The target is a Ner winged helix-turn-helix DNA-binding domain-containing protein from Nitrobacteraceae.

Target sequence: MIPQGWHRADVVAAIHKRNTSLAELARNNGLADATLRAALSYPRKPSNEIIADFLGKNLHELWPHWFDSEGNLIVKTRTRSAAQRSTQKRTAKLSPTGGRV

Starting antibody Fv, each chain numbered sequentially (H: marks heavy-chain residues, L: light-chain residues, and target residues have no prefix): VH: QVQLQESGPGLVKPSETLSLTCTVSGFSISDYNWHWVRQAPGKGLEWLGVIRHSGRANYNTPFTSRLTISVDTSKNQFSLKLSSVTAADTAVYYCARRYGTYFDHWGQGTLVTVSS VL: EIVLTQSPDFQSVTPKEKVTITCRASQSVYRNLHWYQQKPDQSPKLLIKHVSQLESGIPSRFSGSGSGTDFTLTINSLEAEDAATYYCQQQLPGGMTFGQGTKLEIK

A model of the two together, with the target as the first chain:
Amino acid sequence: MIPQGWHRADVVAAIHKRNTSLAELARNNGLADATLRAALSYPRKPSNEIIADFLGKNLHELWPHWFDSEGNLIVKTRTRSAAQRSTQKRTAKLSPTGGRV
Amino acid sequence: QVQLQESGPGLVKPSETLSLTCTVSGFSISDYNWHWVRQAPGKGLEWLGVIRHSGRANYNTPFTSRLTISVDTSKNQFSLKLSSVTAADTAVYYCARRYGTYFDHWGQGTLVTVSS
Amino acid sequence: EIVLTQSPDFQSVTPKEKVTITCRASQSVYRNLHWYQQKPDQSPKLLIKHVSQLESGIPSRFSGSGSGTDFTLTINSLEAEDAATYYCQQQLPGGMTFGQGTKLEIK
């Protein structure tokens, strides 16, 4: 059972309580005003990382249905057999989550 | 008001481990990124590393073999251990809260002298 | 690693003068450039966040400008209490760095 992540309204509220907006956060990072808001609807790891880092949270904590415990995008690839499952391309460890940011 | 206070021994012998604790009051340690920064006498600010409430830590590259940062959420504290210290590790050590990409709160700093 | 280079390293200044301190980043930090003041035997104090946003309680004689790689801190009418060391700082996913500092002394 994947734990429930944050509702998009809760993400927006947490940003507002820190006296900014997703649009302002986007501008501070050289992005168009709507770019970070779009990352609340669909996984866009670079944008999601900006939001998560701002809030001091891990990607998995905010969006457990999109990112695994390592912060890698969850790849939903269907396979047809157990033998093929052993050779199935796993969600890669693209990079460690958390850190020096 | 958020307040940060460093504590620990002010004198450490060479080759031993420097150990400091930052106590956070006025806010929960669970929501932000918590950092250690140091400043050798007469020198600039040097970032050491960061920790989140999850226990996930990242370190500035020169310190990766000697530095451990840990968190105790039940005490609202985070800590620094720097092993195998030399005179070059003599500095004022600050704990700080990162708010977004800037530090909005700093501890008072504690001088740690490495001397035999 | 993003290197922040401040100029000048040191400046002796007269009260009421306009003082300009620069910070140059080795690559774009967008608007994630912040300024701190540090007086002797004190911890750093946030002055300006995100290039130009004055922190609450900071006098309006302080201002910031710039973008991308070139940033400026300005003190429009220097007060004696502004004698301090000033640092720029950036944070991006690639890491955290400070400038080397600019020391202002009152002449």
């Amino acid at each position: 059972m994947i734990p429930q992540g944050w509702h998009r309204a809760d993400v927006v509220a947490a940003i507002h309580k820190r006296n900014t907006s997703l649009a302002e956060l986007a501008r501070n990072n050289g992005l168009a005003d709507a770019t970070l808001r779009a990352a609340l609807s669909y996984p866009r790891k670079p944008s999601n990382e900006i939001i998560a880092d701002f809030l001091g949270k891990n990607l998995h904590e905010l969006w457990p249905h999109w990112f695994d415990s390592e912060g890698n995008l969850i790849v939903k690839t269907r396979t047809r057999s157990a033998a093929q499952r052993s050779t199935q391309k796993r969600t890669a460890k693209l990079s460690p989550t958390g850190g020096r940011v | 008001q958020v307040q940060l206070q460093e504590s620990g021994p002010g004198l450490v012998k060479p080759s031993e481990t420097l150990s400091l604790t930052c106590t956070v009051s006025g806010f929960s340690i669970s929501d932000y990124n918590w950092h250690w920064v140091r400043q050798a006498p007469g020198k600039g600010l040097e970032w050491l590393g960061v920790i989140r409430h999850s226990g996930r830590a990242n370190y500035n590259t020169p310190f990766t073999s000697r530095l451990t940062i840990s968190v105790d959420t039940s005490k609202n504290q985070f800590s620094l251990k720097l092993s195998s210290v030399t005179a070059a590790d003599t500095a004022v050590y600050y704990c700080a809260r990162r708010y977004g990409t800037y530090f909005d709160h700093w501890g008072q700093g504690t001088l740690v002298t490495v001397s035999s | 690693e993003i290197v922040l280079t401040q100029s000048p390293d040191f400046q002796s200044v007269t009260p009421k003068e306009k003082v300009t301190i620069t910070c140059r980043a080795s690559q774009s930090v967008y608007r994630n450039l912040h300024w701190y003041q540090q007086k002797p035997d004190q911890s750093p104090k946030l002055l300006i966040k995100h290039v130009s946003q004055l922190e609450s309680g900071i006098p309006s004689r302080f201002s910031g400008s710039g973008s991308g790689t070139d940033f400026t801190l300005t003190i429009n009418s220097l007060e004696a209490e502004d004698a301090a060391t000033y640092y720029c700082q950036q944070q991006l996913p690639g890491g955290m760095t400070f400038g080397q500092g600019t020391k202002l002394e009152i002449k």

All structures and outcomes here are computed predictions, and none has been measured in an experiment.

Problem: L:Tyr30, in CDR-L1, rests against the target's Asn29 and Gly30. What does the mutation L:Y30L do?

Solution: Predicted affinity decreases sharply. The variant cannot be placed reliably on the target, so its contacts are unknown. Leucine may be a poor substitute for a flat ring lying where a helix meets a loop.

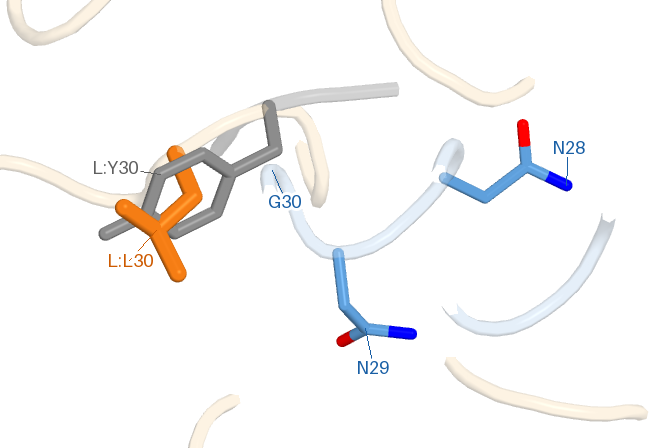
L:Y30L beside Asn28, Asn29 and Gly30, with the old side chain gray, the new one orange and target residues blue. The close-ups each come from a single predicted structure, whose polar contacts are dashed; the description keeps to bonds found in a majority of the models.

Problem: H:Asn33, in CDR-H1, hydrogen-bonds to the backbone of Asp53. How does H:N33P fare?

Solution: It is predicted to bind far better and becomes the parent sequence. Proline packs against Gly56 and the pose shifts. H:Arg52 now meets Gly56, H:Arg56 meets Asn58, and H:Arg98 bonds to the Asp53 backbone. H:Asp31 loses its salt bridge to Lys57, while H:Arg52 loses its salt bridge to Asp53 and hydrogen bond to Asn58. A compact, rigid ring probably suits the exposed backbone of a loop glycine.

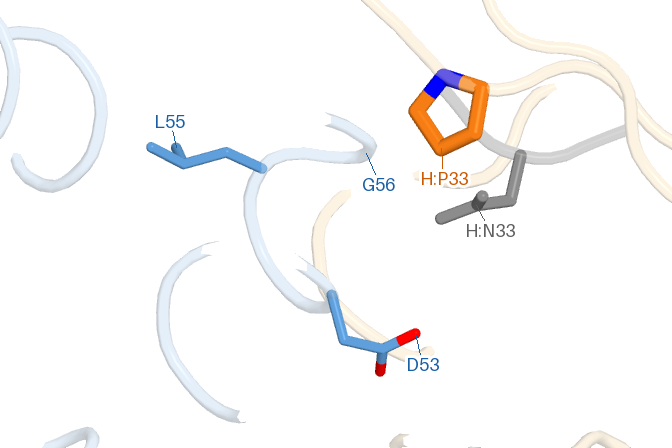
H:N33P with Asp53, Leu55 and Gly56.

Problem: H:Arg52, in CDR-H2, lies along Gly56 and Lys57. What follows from H:R52L?

Solution: Predicted binding is far worse. Leucine covers the same two residues, but elsewhere H:Tyr32 loses its packing against Arg18. The cost may be indirect, as the local contacts do not explain it.

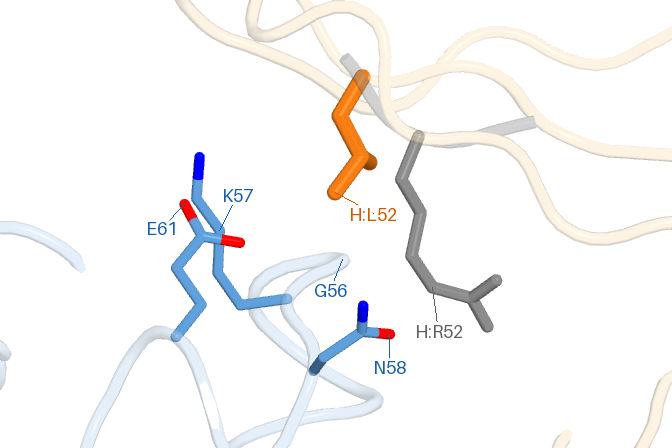
H:R52L with Gly56, Lys57, Asn58 and Glu61.

Problem: L:Gln91, in CDR-L3, touches Asp53 and hydrogen-bonds to it. What is the effect of L:Q91N?

Solution: There is a large decrease in predicted affinity. Asparagine only grazes Asp53. It offers the same amide on a side chain one carbon shorter, which probably leaves the hydrogen bond out of reach.

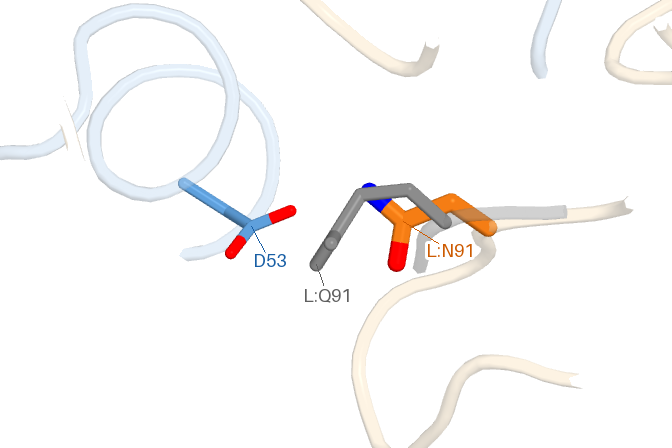
L:Q91N next to Asp53.

Problem: H:Arg56, in CDR-H2, contacts Asn58 and bonds to the Ser69 backbone. H:Tyr99, in CDR-H3, lies against Arg18 and hydrogen-bonds to Asn19 and the Lys17 backbone. How does H:R56S/Y99D compare?

Solution: Predicted affinity increases, and both mutations join H:N33P in the parent sequence. Serine only brushes Asn58, while aspartate forms a salt bridge with Arg18. That pairing may help, as may removing a positive charge near Lys57, but this round cannot separate the two mutations.

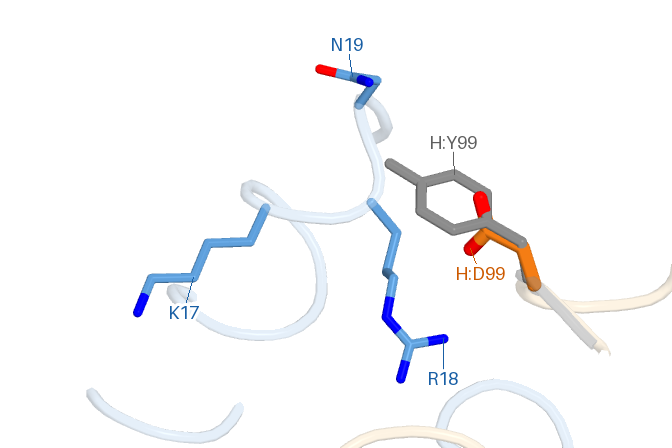
H:Y99D with Lys17, Arg18 and Asn19.

Problem: H:Tyr32, in CDR-H1, packs against Arg18. What happens with H:Y32R?

Solution: The variant is predicted to bind much worse, and no dependable model of its complex emerges. An aromatic ring is a good neighbour for arginine, whereas a second arginine would probably repel it.

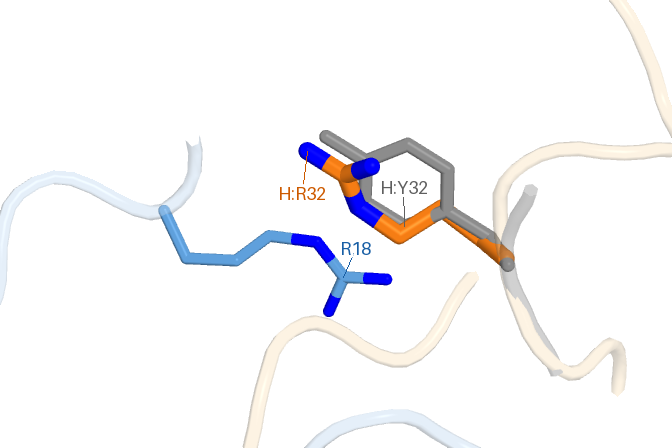
H:Y32R near Arg18, with the variant laid onto the parent's pose.

Problem: H:Arg52 still lies along Gly56 and Lys57. What does H:R52L do now that the parent sequence carries H:R56S/Y99D?

Solution: Predicted affinity is about the same, and the parent sequence is kept. In a shifted pose, leucine contacts Gly56, Lys57 and Val101, and H:His53 gains a hydrogen bond to Glu61. These additions may compensate for the arginine. The cost of a mutation can thus depend on the surrounding sequence.

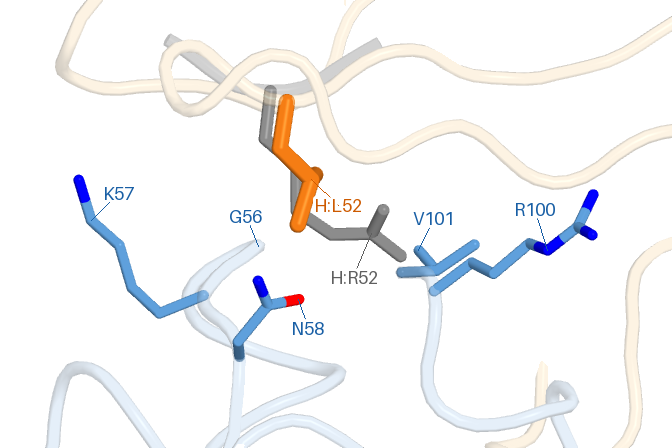
H:R52L with Gly56, Lys57, Asn58, Arg100 and Val101.

Problem: L:Val29, in CDR-L1, just reaches Asn28, and L:Pro93, in CDR-L3, sits against Glu49, Ile50 and Asp53. What comes of L:V29Q/P93K?

Solution: Predicted affinity decreases greatly. The antibody adopts a different pose, with lysine against Gly30 and glutamine making no lasting contact. Losing proline's fit against the helix may unseat the binder, though either mutation could contribute.

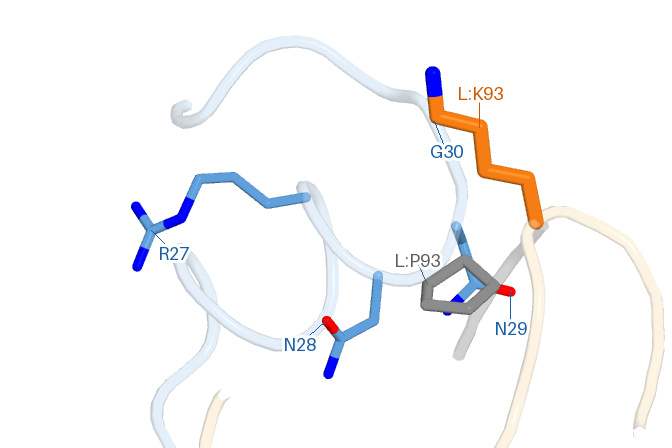
L:P93K near Arg27, Asn28, Asn29 and Gly30, with the parent laid onto the new pose.

Problem: H:Arg98, in CDR-H3, holds Asp53 through a salt bridge and a bond to its backbone. L:Asn32, in CDR-L1, hydrogen-bonds to Asn29. How does H:R98N/L:N32H fare?

Solution: It is predicted to bind far worse, with a placement too uncertain to show contacts. Asparagine lacks arginine's charge and reach, and histidine may be too bulky beside Asn29. Either could account for the loss.

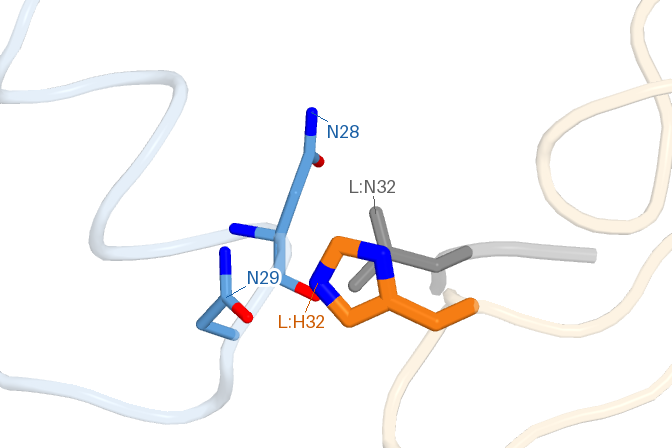
L:N32H with Asn28 and Asn29.

Problem: In CDR-L3, L:Leu92 skims Asn29 and Asp53, while L:Pro93 rests on Glu49, Ile50 and Asp53. What does L:L92W/P93L change?

Solution: The pair is predicted to bind worse. Tryptophan stays at the fringe despite its size. L:Leu93 keeps the Glu49 contact but loses Ile50, and its backbone and that of L:Gly94 hydrogen-bond to Asp53. Replacing proline frees a backbone NH, but the new bonds apparently do not repay the costs of the pair.

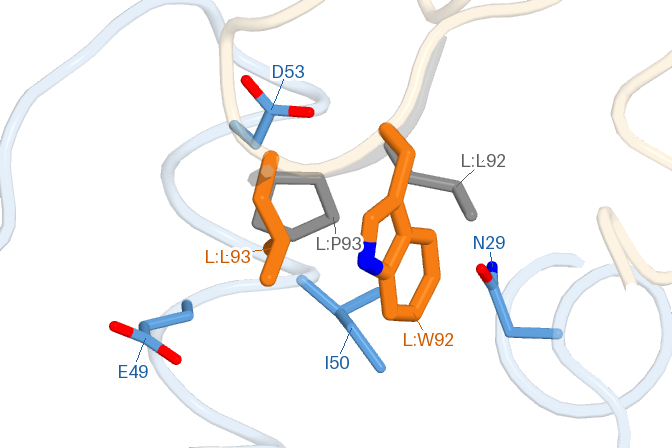
L:L92W/P93L with Asn29, Glu49, Ile50 and Asp53.

Problem: L:Gln53, in CDR-L2, makes glancing contact with Glu24, and L:Pro93 covers Glu49, Ile50 and Asp53. What is expected of L:Q53D/P93A?

Solution: Predicted affinity decreases steeply. The pose shifts, the new aspartate sits close to the negative Glu24, and alanine hardly reaches Asp53. Charge repulsion and lost packing are both plausible causes.

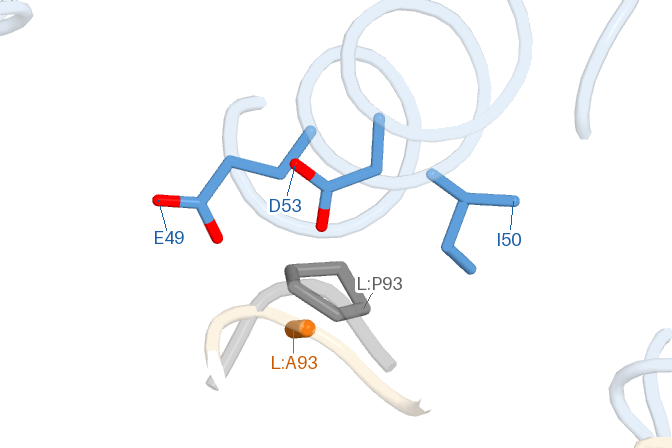
L:P93A with Glu49, Ile50 and Asp53.

Problem: H:Ser54, in CDR-H2, lightly contacts Asn58 and Glu61, and H:Asp99 forms a salt bridge with Arg18. How does H:S54A/D99L compare?

Solution: Predicted binding is essentially unchanged, so the parent sequence stays. Alanine has no stable target contact, leucine packs against Arg18, and H:Ser56 gains a hydrogen bond to Asn58. The salt bridge seems replaceable, perhaps because arginine's long side chain also offers a surface for nonpolar packing.

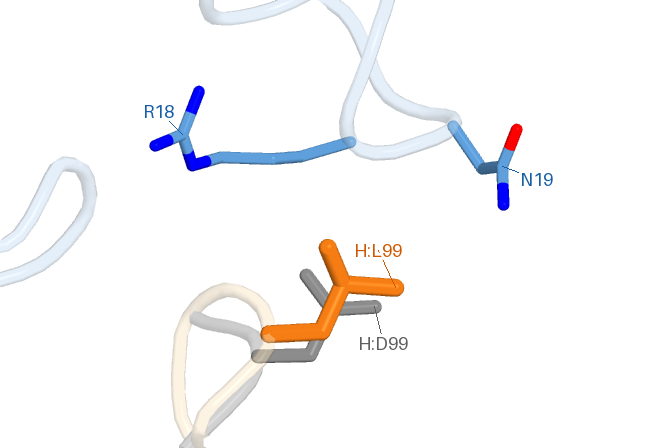
H:D99L with Arg18 and Asn19.

Problem: In CDR-H3, H:Asp99 pairs with Arg18, and H:Gly100 sits just within reach of Arg18, Asp53 and Phe54. What results from H:D99E/G100L?

Solution: This variant is predicted to bind much worse, and its pose is unresolved. Glutamate preserves the charge, so suspicion falls on leucine, which could crowd the interface or restrict the loop. The longer acid cannot be ruled out, however.

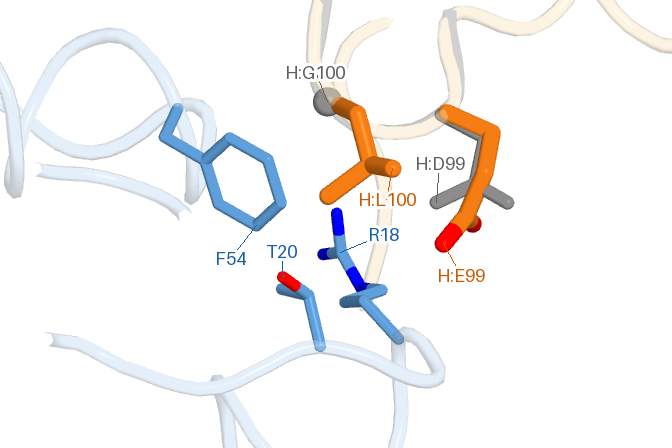
H:D99E/G100L near Arg18, Thr20 and Phe54, with the variant laid onto the parent's pose.

Problem: H:Arg52 contacts Gly56 and Lys57, and L:Pro93 contacts Glu49, Ile50 and Asp53. What does H:R52Y/L:P93N do?

Solution: It brings a large decrease in predicted affinity. In a shifted pose, tyrosine bonds to Asp53 and lies against Gly56, while asparagine only grazes Ser95 and Thr97. H:Tyr32 gains a hydrogen bond to Arg18, but H:Arg98 loses its bond to the Asp53 backbone. The contacts lost along that helix probably outweigh the gains.

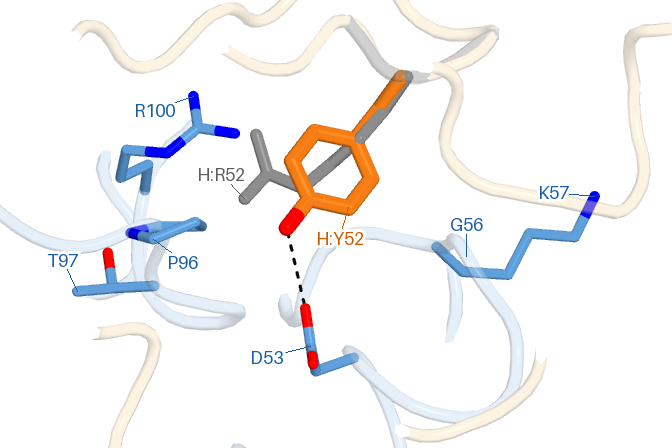
H:R52Y near Asp53, Gly56, Lys57 and Thr97, with the parent laid onto the new pose.

Problem: L:Arg31, in CDR-L1, packs against Asn28, and their backbones share a hydrogen bond. L:Pro93 lies on Glu49, Ile50 and Asp53. How does L:R31N/P93Y fare?

Solution: Predicted binding is far worse. Asparagine touches and bonds to Asn28, while tyrosine bonds to Glu49 and packs against it and Ile50. The pose shifts, adding a bond from H:Ser54 to Asn58 and contact between L:Tyr30 and Asn28. However, L:Asn32 loses its bond to Asn29 and L:His50 its packing on Asn28, suggesting that the pair disturbs the light chain's seating.

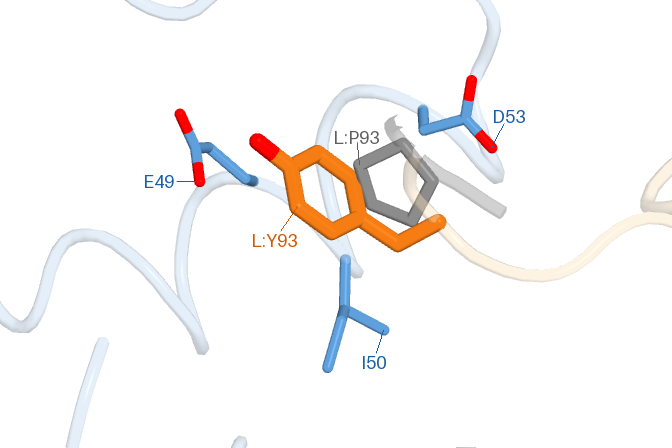
L:P93Y with Glu49, Ile50 and Asp53.

Problem: H:Tyr32 leans on Arg18, and L:Pro93 on Glu49, Ile50 and Asp53. What follows from H:Y32K/L:P93F?

Solution: Predicted affinity decreases sharply. The pose shifts, lysine places a positive charge near Arg18, and phenylalanine retains only the Glu49 contact. Repulsion would fit the H:Y32R round too, although reduced packing on the helix may share the blame.

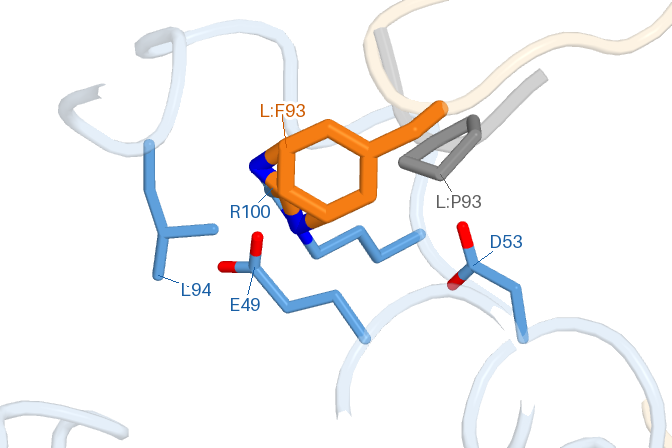
L:P93F near Glu49, Asp53, Leu94 and Arg100, with the parent laid onto the new pose.

The best design of the series carries H:N33P/R56S/Y99D. It is predicted to bind far better than the start, and its interface is modelled with confidence.

Its sequence is: VH: QVQLQESGPGLVKPSETLSLTCTVSGFSISDYPWHWVRQAPGKGLEWLGVIRHSGSANYNTPFTSRLTISVDTSKNQFSLKLSSVTAADTAVYYCARRDGTYFDHWGQGTLVTVSS VL: EIVLTQSPDFQSVTPKEKVTITCRASQSVYRNLHWYQQKPDQSPKLLIKHVSQLESGIPSRFSGSGSGTDFTLTINSLEAEDAATYYCQQQLPGGMTFGQGTKLEIK

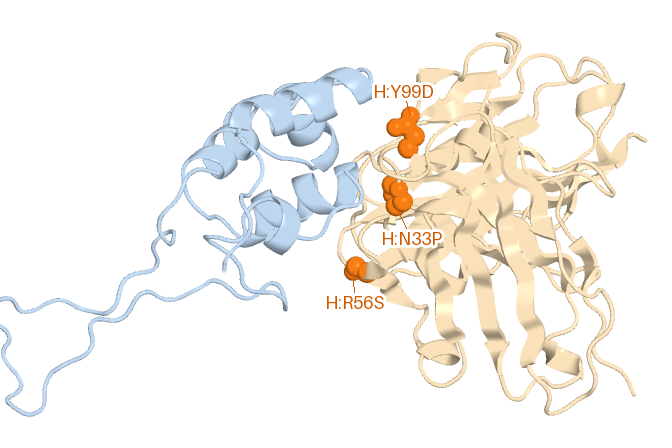
The whole final complex, with the target pale blue, the binder pale orange and the side chains of H:N33P/R56S/Y99D as orange spheres.

The predictions favor a binder that engages three patches of this target. At Asp53 and the adjoining loop, they favor long polar side chains that can reach the acid: the positive H:Arg98 and the amide of L:Gln91. Compact rings flank these, with H:Pro33 on Gly56 and L:Pro93 on Glu49, Ile50 and Asp53. H:Pro33 is the only gain traced to a single mutation. Every replacement of L:Pro93 lowers predicted affinity, though always alongside another mutation. H:Arg52 is the safer choice over Gly56 and Lys57, since leucine matches it in only one background.

At Arg18, the predictions favor the aromatic H:Tyr32, with aspartate or possibly leucine at H:99. Around Asn28, Asn29 and Gly30, they favor the ring of L:Tyr30, accompanied by hydrogen bonds from L:Asn32 and the L:Arg31 backbone.

They argue against a positive charge at H:32, a shorter amide at L:91 and leucine at L:30. On the weaker evidence of paired mutations, they also discourage an acid beside Glu24 and added bulk at H:Gly100.